Side-chain edits in an antibody Fv against nucleoid-associated protein HY844_02720

The target, HY844_02720 from Candidatus Berkelbacteria: MAVPNFGQMKELYALQKKAKQLQKELKDMEIEAVSTGGEVTVVVSGEMKMVSVDINPEYLNTENKTKLENAIKDAVGQAMGRAQTESATRMQPLLKDMNLPGM

The starting Fv: VH: QVQLVQSGAEVKKPGSSVKVSCKASGGIFSDLEFSWVRQAPGQGLEYLGYIELLDGYTRYNQKFKGRVTITADKSTSTAYMELSSLRSEDTAVYYCARSSIAYLISEFLRYWGQGTMVTVSS VL: DVVMTQSPLSLPVTLGQPASISCRSSQSLNHSNGNRYLYWFQQRPGQSPRRLIYKASKRDSGVPDRFSGSGSGTDFTLKISRVEAEDVGVYYCMQRRFGLATFGQGTKLEIK

This is the structural model for those sequences.
Amino acid sequence: MAVPNFGQMKELYALQKKAKQLQKELKDMEIEAVSTGGEVTVVVSGEMKMVSVDINPEYLNTENKTKLENAIKDAVGQAMGRAQTESATRMQPLLKDMNLPGM
Amino acid sequence: QVQLVQSGAEVKKPGSSVKVSCKASGGIFSDLEFSWVRQAPGQGLEYLGYIELLDGYTRYNQKFKGRVTITADKSTSTAYMELSSLRSEDTAVYYCARSSIAYLISEFLRYWGQGTMVTVSS
Amino acid sequence: DVVMTQSPLSLPVTLGQPASISCRSSQSLNHSNGNRYLYWFQQRPGQSPRRLIYKASKRDSGVPDRFSGSGSGTDFTLKISRVEAEDVGVYYCMQRRFGLATFGQGTKLEIK
């Protein structure tokens, strides 16, 4: 295994800095999804962590239990898919800077 | 930069329909949401509804339920709003608006078209 | 539906003086993570609306820092610290809690 020279160490440090910046950007993203019927709004981060769940009070009762469960699944599914897509889109430039094959 | 270019002004008779187009160009494309907003002369802004391009999902302001249809064509990056059974009070400038990036809260309604005047008169 | 009520509806201001516009929502726009449902827009004469502020207090890029937004719950305020001639126009607050937005009636800012 070859020892990196000074120029290679600078490039590795620059890539680490860019990755850290991207992680901060993803963490600060607020990606929203509303269930098809407007029953629930969810927000997730670009890291696919739940930020908030907001239930429309009109549906917050026992008669709407199943409807609300399905709406939560719907909104969360939408939000997670959007976060995954956005994260992947932002990762591509970083992967190209690493001179790696299309990972 | 993102630009939204809308179709030209229209003059319509009561009872007819109008279909306004909104073509998006420039910027980084991702699956987006198009909103439609109108403004009657000398009046405030009124939200009509939206379409999500990823799923084609739409929602409409109930005031216009049954009269407004919002569609889109992803291949041309164009959204459409059709308003049927026109009345004189539908005379307004119709705007499209959208985000520059996906479904971020920070991007909601950041970009607006130039507006399309629709005049409904006998 | 959430109703947004602005006051005043007409706001004549002397150049260089501060201006303040109130917006009240019929329902709380707070959520456990902040006031993310409230926006402010400016419409200069003859132009399309322009977003100024999102999440009640966050200025868009390119918006001068003399504009500031504040408030929580049902009561929100847009302030202009020193009004300039280019600030003439109509200002709208807007909420978007469950996907469908509603606007306030608008506040027309004029130079006296």

Numbering is sequential along each chain, with no antibody scheme. Binder residues carry VH or VL, and the others belong to the target. All structures and effects here are a model's predictions, plausible but untested by experiment.

The site covers several strands, their loops and a neighbouring helix. At the start, CDR-H3 makes backbone hydrogen bonds with target E30 and E32, while VL K55, VL R96 and VL R97 form salt bridges with E30, E32 and D54, respectively. VL F98 lies against T41 and the stretch from D54 to P57, and CDR-L1 sits by V51 and S52. On the helix, target R82 pairs with VH E52. Each step is made from the best design so far, called the parent, and compared with it.

1. With VL R96Y/F98T in place, predicted binding is far weaker than for the parent. In the parent's CDR-L3, the arginine pairs with target E32 and the phenylalanine covers T41 and D54 through P57. The variant gives up both a charge and a broad packing surface, and cannot be placed reliably on the target. The damage can't be divided between the edits.

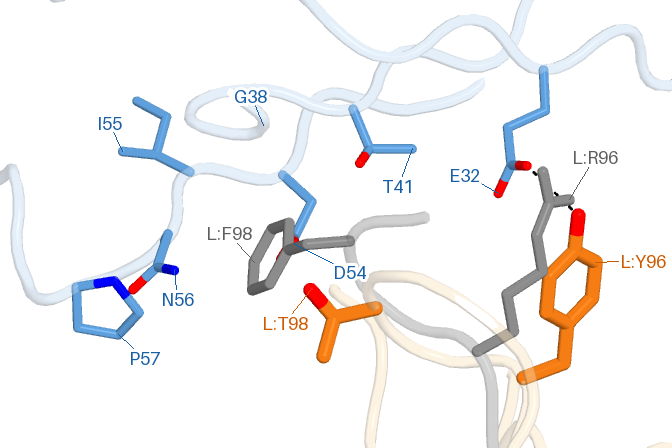
VL R96Y/F98T near target E32, T41 and D54 through P57, with old side chains gray, new ones orange and target residues blue. The close-ups each come from a single predicted structure, whose polar contacts are dashed; only those that persist from model to model count as bonds in the text.

2. The VL N33D variant loses much of its predicted affinity. The CDR-L1 asparagine rests against target V51 and S52, whereas the aspartate version has no dependable pose. Adding negative charge near an acidic surface could be the trouble in this parent, but the contacts don't establish that.

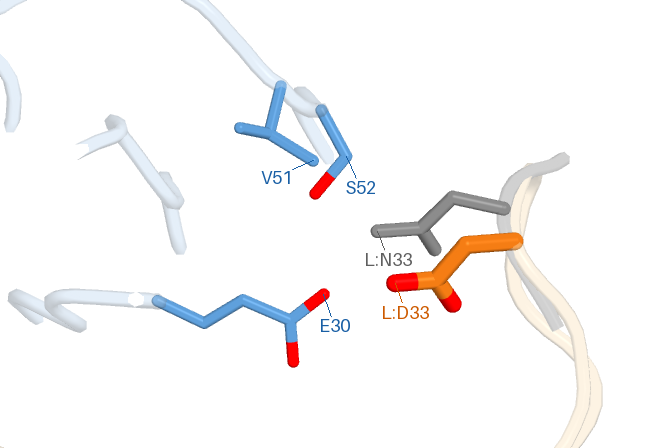
VL N33D with target E30, V51 and S52.

3. Binding-wise, the VH L53A variant is predicted to be improved. Neither side chain at this CDR-H2 position holds a steady contact with the target, but the pose shifts. VH E52 now packs against R82, and VH Y57 reaches Q78 and the V34 backbone, giving up its S35 hydrogen bond and T36 packing. VH Y103 loses its backbone bond to E32. The benefit looks indirect, perhaps because a smaller residue lets the loop settle differently. This becomes the parent.

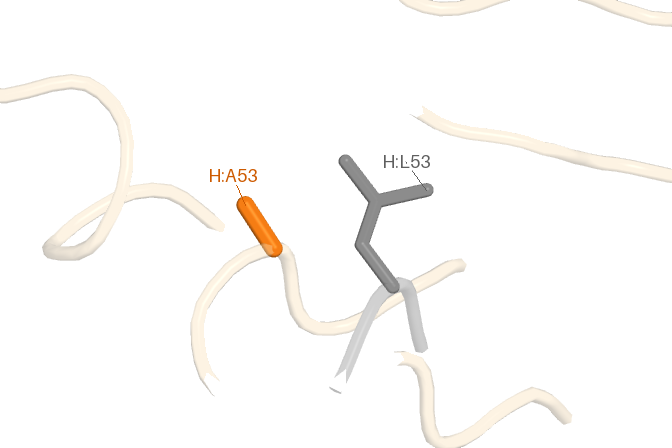
VH L53A, with no target residue near enough to draw.

4. Here's the takeaway for VH A102Y: modelled binding deteriorates. The CDR-H3 alanine touches target M29 and bonds backbone to backbone with E30. Tyrosine keeps both, adds packing against I31 and E86, and hydrogen bonds to E86. Those gains don't explain the decline, though fitting a large ring here may carry a cost.

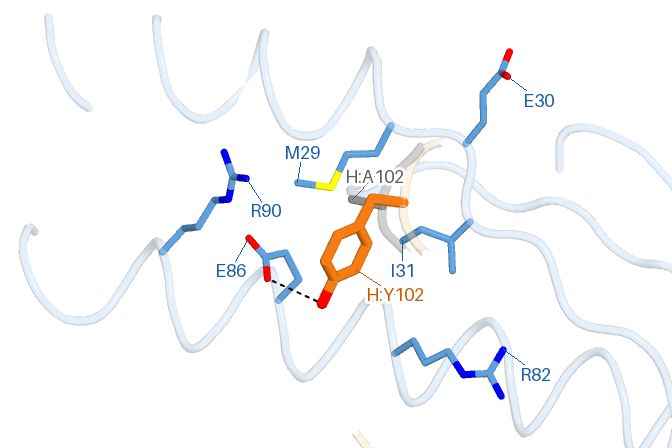
VH A102Y among target M29, E30, I31 and E86.

5. VL N33D, now on the VH L53A background, is expected to improve binding. In this parent the asparagine touches only target S52, while aspartate reaches V51 too. Elsewhere, VH R59 gains a hydrogen bond to the S35 backbone, VH I101 meets E86 and VH Y103 meets D28. The same edit did badly in step 2, so its effect apparently depends on the pose that came with VH L53A. Both edits are carried forward.

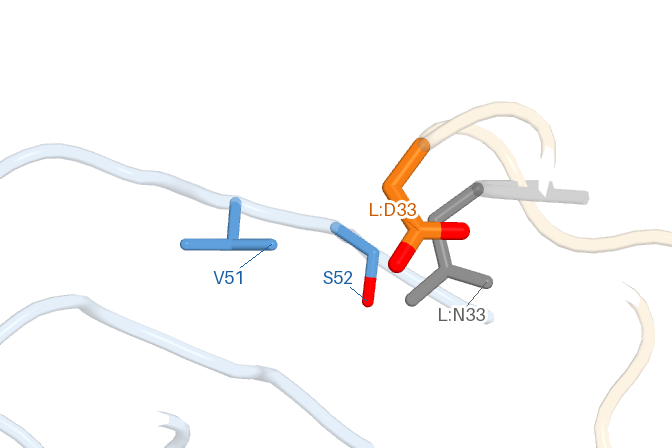
VL N33D beside target V51 and S52.

6. With VH S30R/VL R96N in place, computed binding is much weaker than for the parent. The CDR-H1 serine only grazes target E86, while VL R96 holds the salt bridge to E32. No reliable pose emerges for the variant. Losing that bridge is the natural suspect, as in step 1, but neither step changes VL R96 alone.

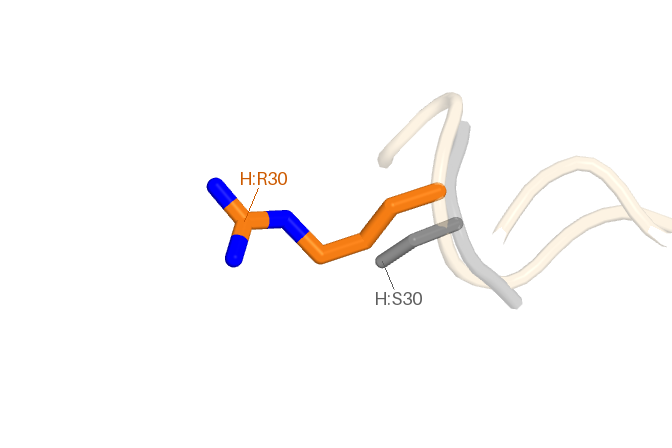
VH S30R, with the variant laid onto the earlier design's pose and no target residue within drawing range.

7. The VH E52W variant loses affinity in the model. Glutamate both packs against target R82 and pairs with its charge. Tryptophan touches R82 and E32 but cannot form the bridge. VH Y57 also leaves Q78, VH I101 leaves E86, and VL F98 loses its backbone bond to T41, suggesting that the bulky ring disturbs the wider fit.

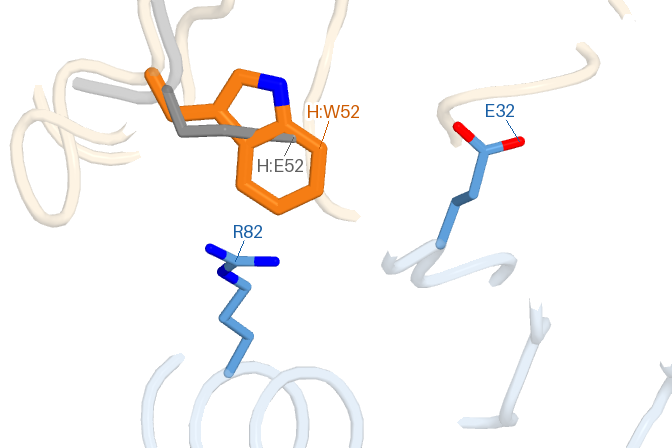
VH E52W with target E32 and R82.

8. Binding-wise, the VL K55A variant is predicted to be severely impaired. The CDR-L2 lysine forms a salt bridge with target E30, the same residue whose backbone CDR-H3 grips. Alanine has neither the reach nor the charge, and the model finds no convincing complex. As a single edit, this is good evidence that the lysine matters.

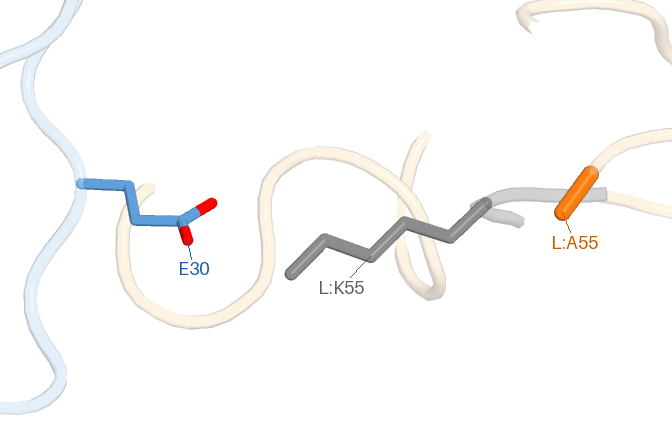
VL K55A and target E30.

9. The takeaway for VH D31S/E52I: predicted binding holds steady. In CDR-H1, the aspartate bridges to target R90 but sits near the like charge of E86, and serine swaps both for a hydrogen bond to E86. Isoleucine keeps the packing against R82 without the salt bridge. VH R59 loses its bond to S35 and VH I105 its contacts with E30. Gains and losses may cancel, and the parent stays.

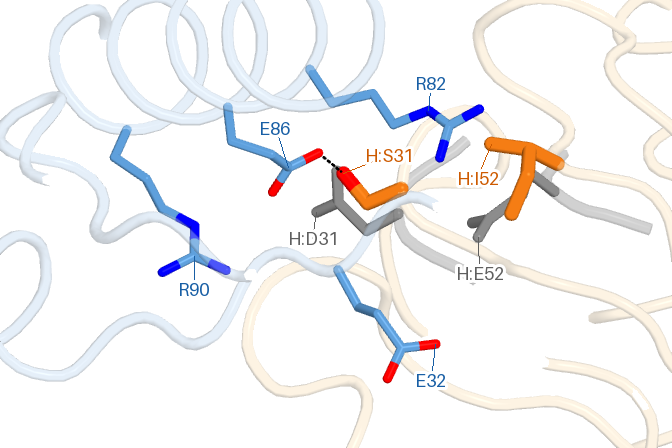
VH D31S/E52I with target E32, R82, E86 and R90.

10. VH D31S alone is expected to make little difference to binding. Again, an attraction to target R90 and a repulsion from E86 give way to a hydrogen bond with E86, apparently an even trade. Read with step 9, this suggests that VH E52I is roughly neutral too. The serine is not kept.

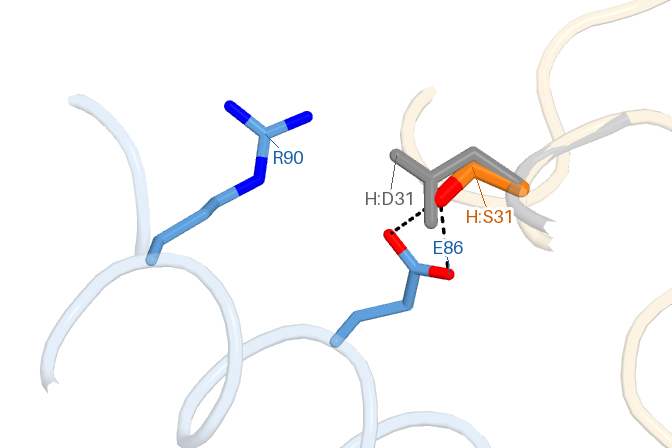
VH D31S near target E86 and R90.

11. With VH Y57G in place, modelled binding is about the same as for the parent. The CDR-H2 tyrosine bonds to the target V34 backbone and leans on Q78, whereas glycine merely brushes R82. The bridge from VH D31 to R90 also goes. These contacts look useful but seem dispensable. The parent is unchanged.

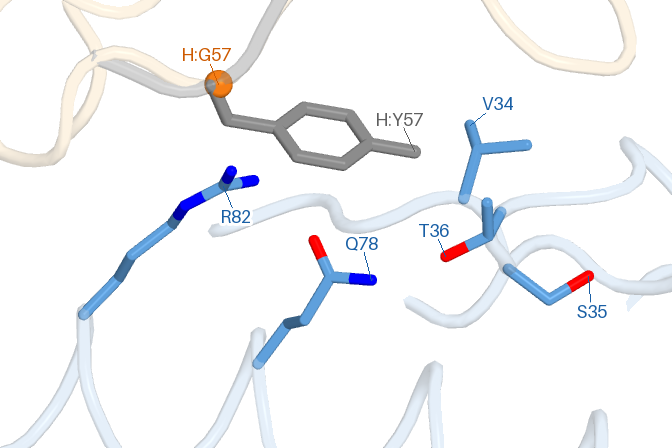
VH Y57G with target V34, S35, T36, Q78 and R82.

12. The VH E52D variant suffers a large loss of predicted affinity. Aspartate still bridges to target R82, but it no longer packs there and lies close to negatively charged E86. VH L54 moves from R82 to E86, VH Y57 moves from Q78 to R82, and VH R59 loses its S35 bond. Given steps 7 and 9, a medium-sized side chain that fits against R82 seems to matter more than charge pairing.

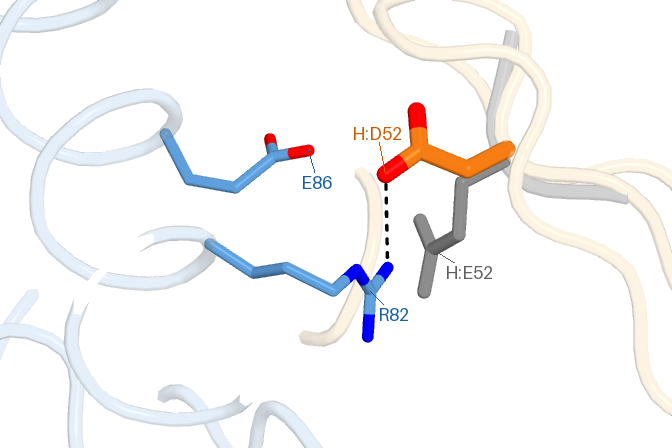
VH E52D by target R82 and E86, with the old binder laid onto the new pose.

13. Binding-wise, the VL F98S variant is badly impaired in the prediction. Phenylalanine lies across target D54, I55 and N56, with its backbone bonded to T41. With serine, the Fv's placement becomes uncertain. A small polar group presumably cannot replace the ring's flat surface, which may also account for some of the loss in step 1.

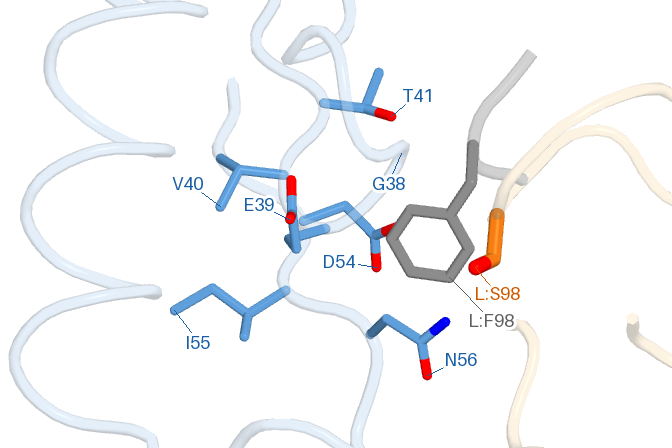
VL F98S with target T41, D54, I55 and N56.

14. The takeaway for VH L54V/VL R97Q: computed binding deteriorates sharply. The CDR-H2 leucine rests on target R82 and T85, and the CDR-L3 arginine pairs with target D54. Valine is shorter and glutamine is uncharged, and the variant has no trustworthy pose. Either edit, or both, could be responsible.

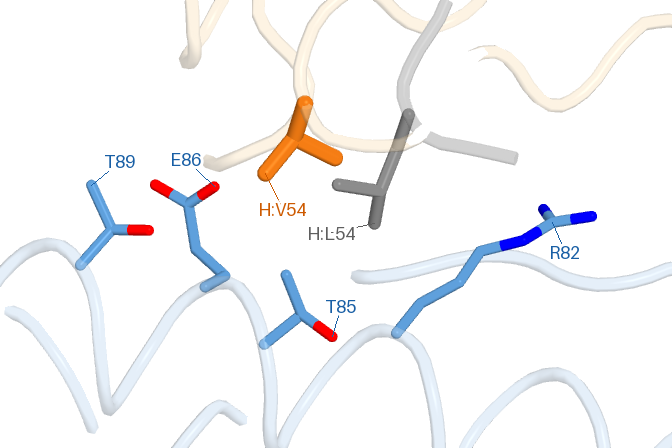
VH L54V beside target R82, T85, E86 and T89.

15. VH E52I/VL L100I is predicted to improve binding. VH I52 keeps the packing against target R82 and drops the salt bridge. VL position 100, in CDR-L3, has no lasting target contact before or after. The contacts don't explain the gain. Steps 9 and 10 hint that the VL edit contributes, but it is not tested alone, so the credit stays with the pair. Both join the parent.

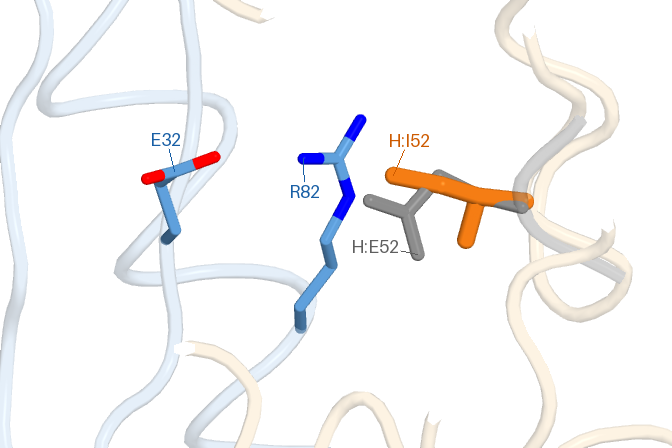
VH E52I with target E32 and R82.

16. With VH L104T in place, expected binding is about level with the parent's. Both residues bond backbone to backbone with target E30 and pack against E32. Threonine adds hydrogen bonds to the backbones of both, while its CDR-H3 neighbour VH Y103 loses one to E25. New hydrogen bonds often just repay the cost of shedding water, which may be the case here. The leucine stays.

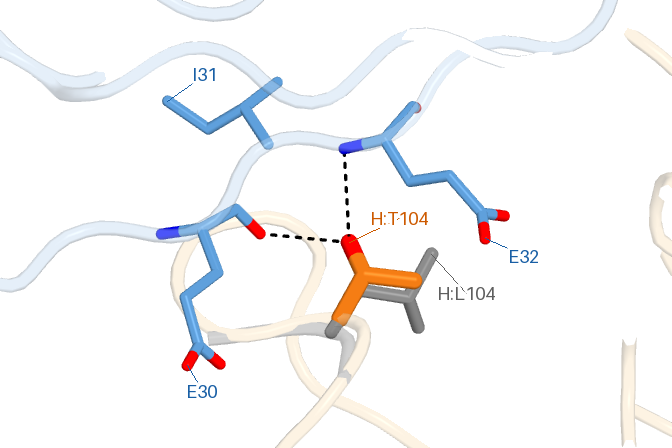
VH L104T along target E30, I31 and E32.

17. The VH I101R variant loses a great deal of modelled affinity. The CDR-H3 isoleucine packs against target E86, and arginine keeps that contact and adds a salt bridge. But the pose shifts: VH I52 and VH L54 come off R82, while VH Y103 picks up R82 and the E32 backbone, and VH L104 meets M29. The longer side chain may win its bridge at the expense of CDR-H2 packing, and it is not kept.

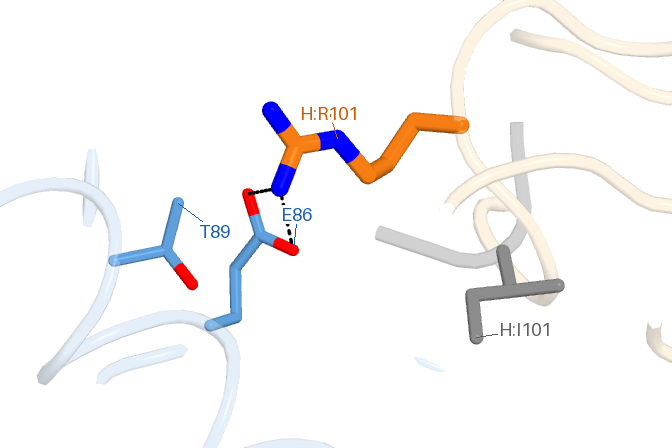
VH I101R near target E86 and T89, with the old binder laid onto the new pose.

The best design in the series is the one from step 15, which carries VH E52I/L53A and VL N33D/L100I and is predicted to bind far better than the start.

Its sequence: VH: QVQLVQSGAEVKKPGSSVKVSCKASGGIFSDLEFSWVRQAPGQGLEYLGYIIALDGYTRYNQKFKGRVTITADKSTSTAYMELSSLRSEDTAVYYCARSSIAYLISEFLRYWGQGTMVTVSS VL: DVVMTQSPLSLPVTLGQPASISCRSSQSLNHSDGNRYLYWFQQRPGQSPRRLIYKASKRDSGVPDRFSGSGSGTDFTLKISRVEAEDVGVYYCMQRRFGIATFGQGTKLEIK

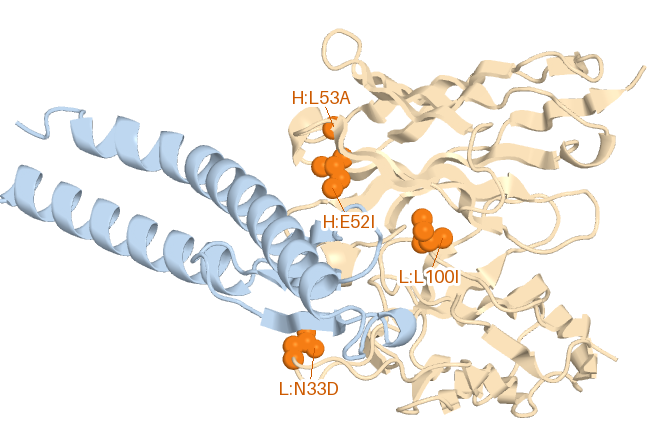
The final complex, with the target pale blue, the binder pale orange and side chains that differ from the start as orange spheres.

So what does this target want? The predictions favor positive side chains facing its acidic residues, with an aromatic ring alongside: VL K55 at E30, VL R96 at E32, VL R97 at D54, and VL F98 across D54 through P57. Single edits support the lysine and phenylalanine, while the case for the arginines rests on paired edits. CDR-H3 holds target E30 through the backbones of VH A102 and VH L104. Alanine is preferred to tyrosine at the first, and leucine or threonine serves at the second.

On the helix, the predictions favor medium-sized side chains that pack, with VH I52 and VH L54 against R82 and VH I101 against E86. Glutamate also works at VH 52. Alanine is preferred to leucine at VH 53, and VL D33 helps only in the background that has that alanine. VH 31 and VH 57 tolerate the smaller residues tried.

By the same predictions, avoid stripping the VL positive charges or the VL F98 ring, putting tryptophan or aspartate at VH 52, or enlarging VH 101 or VH 102 for the sake of an extra polar contact.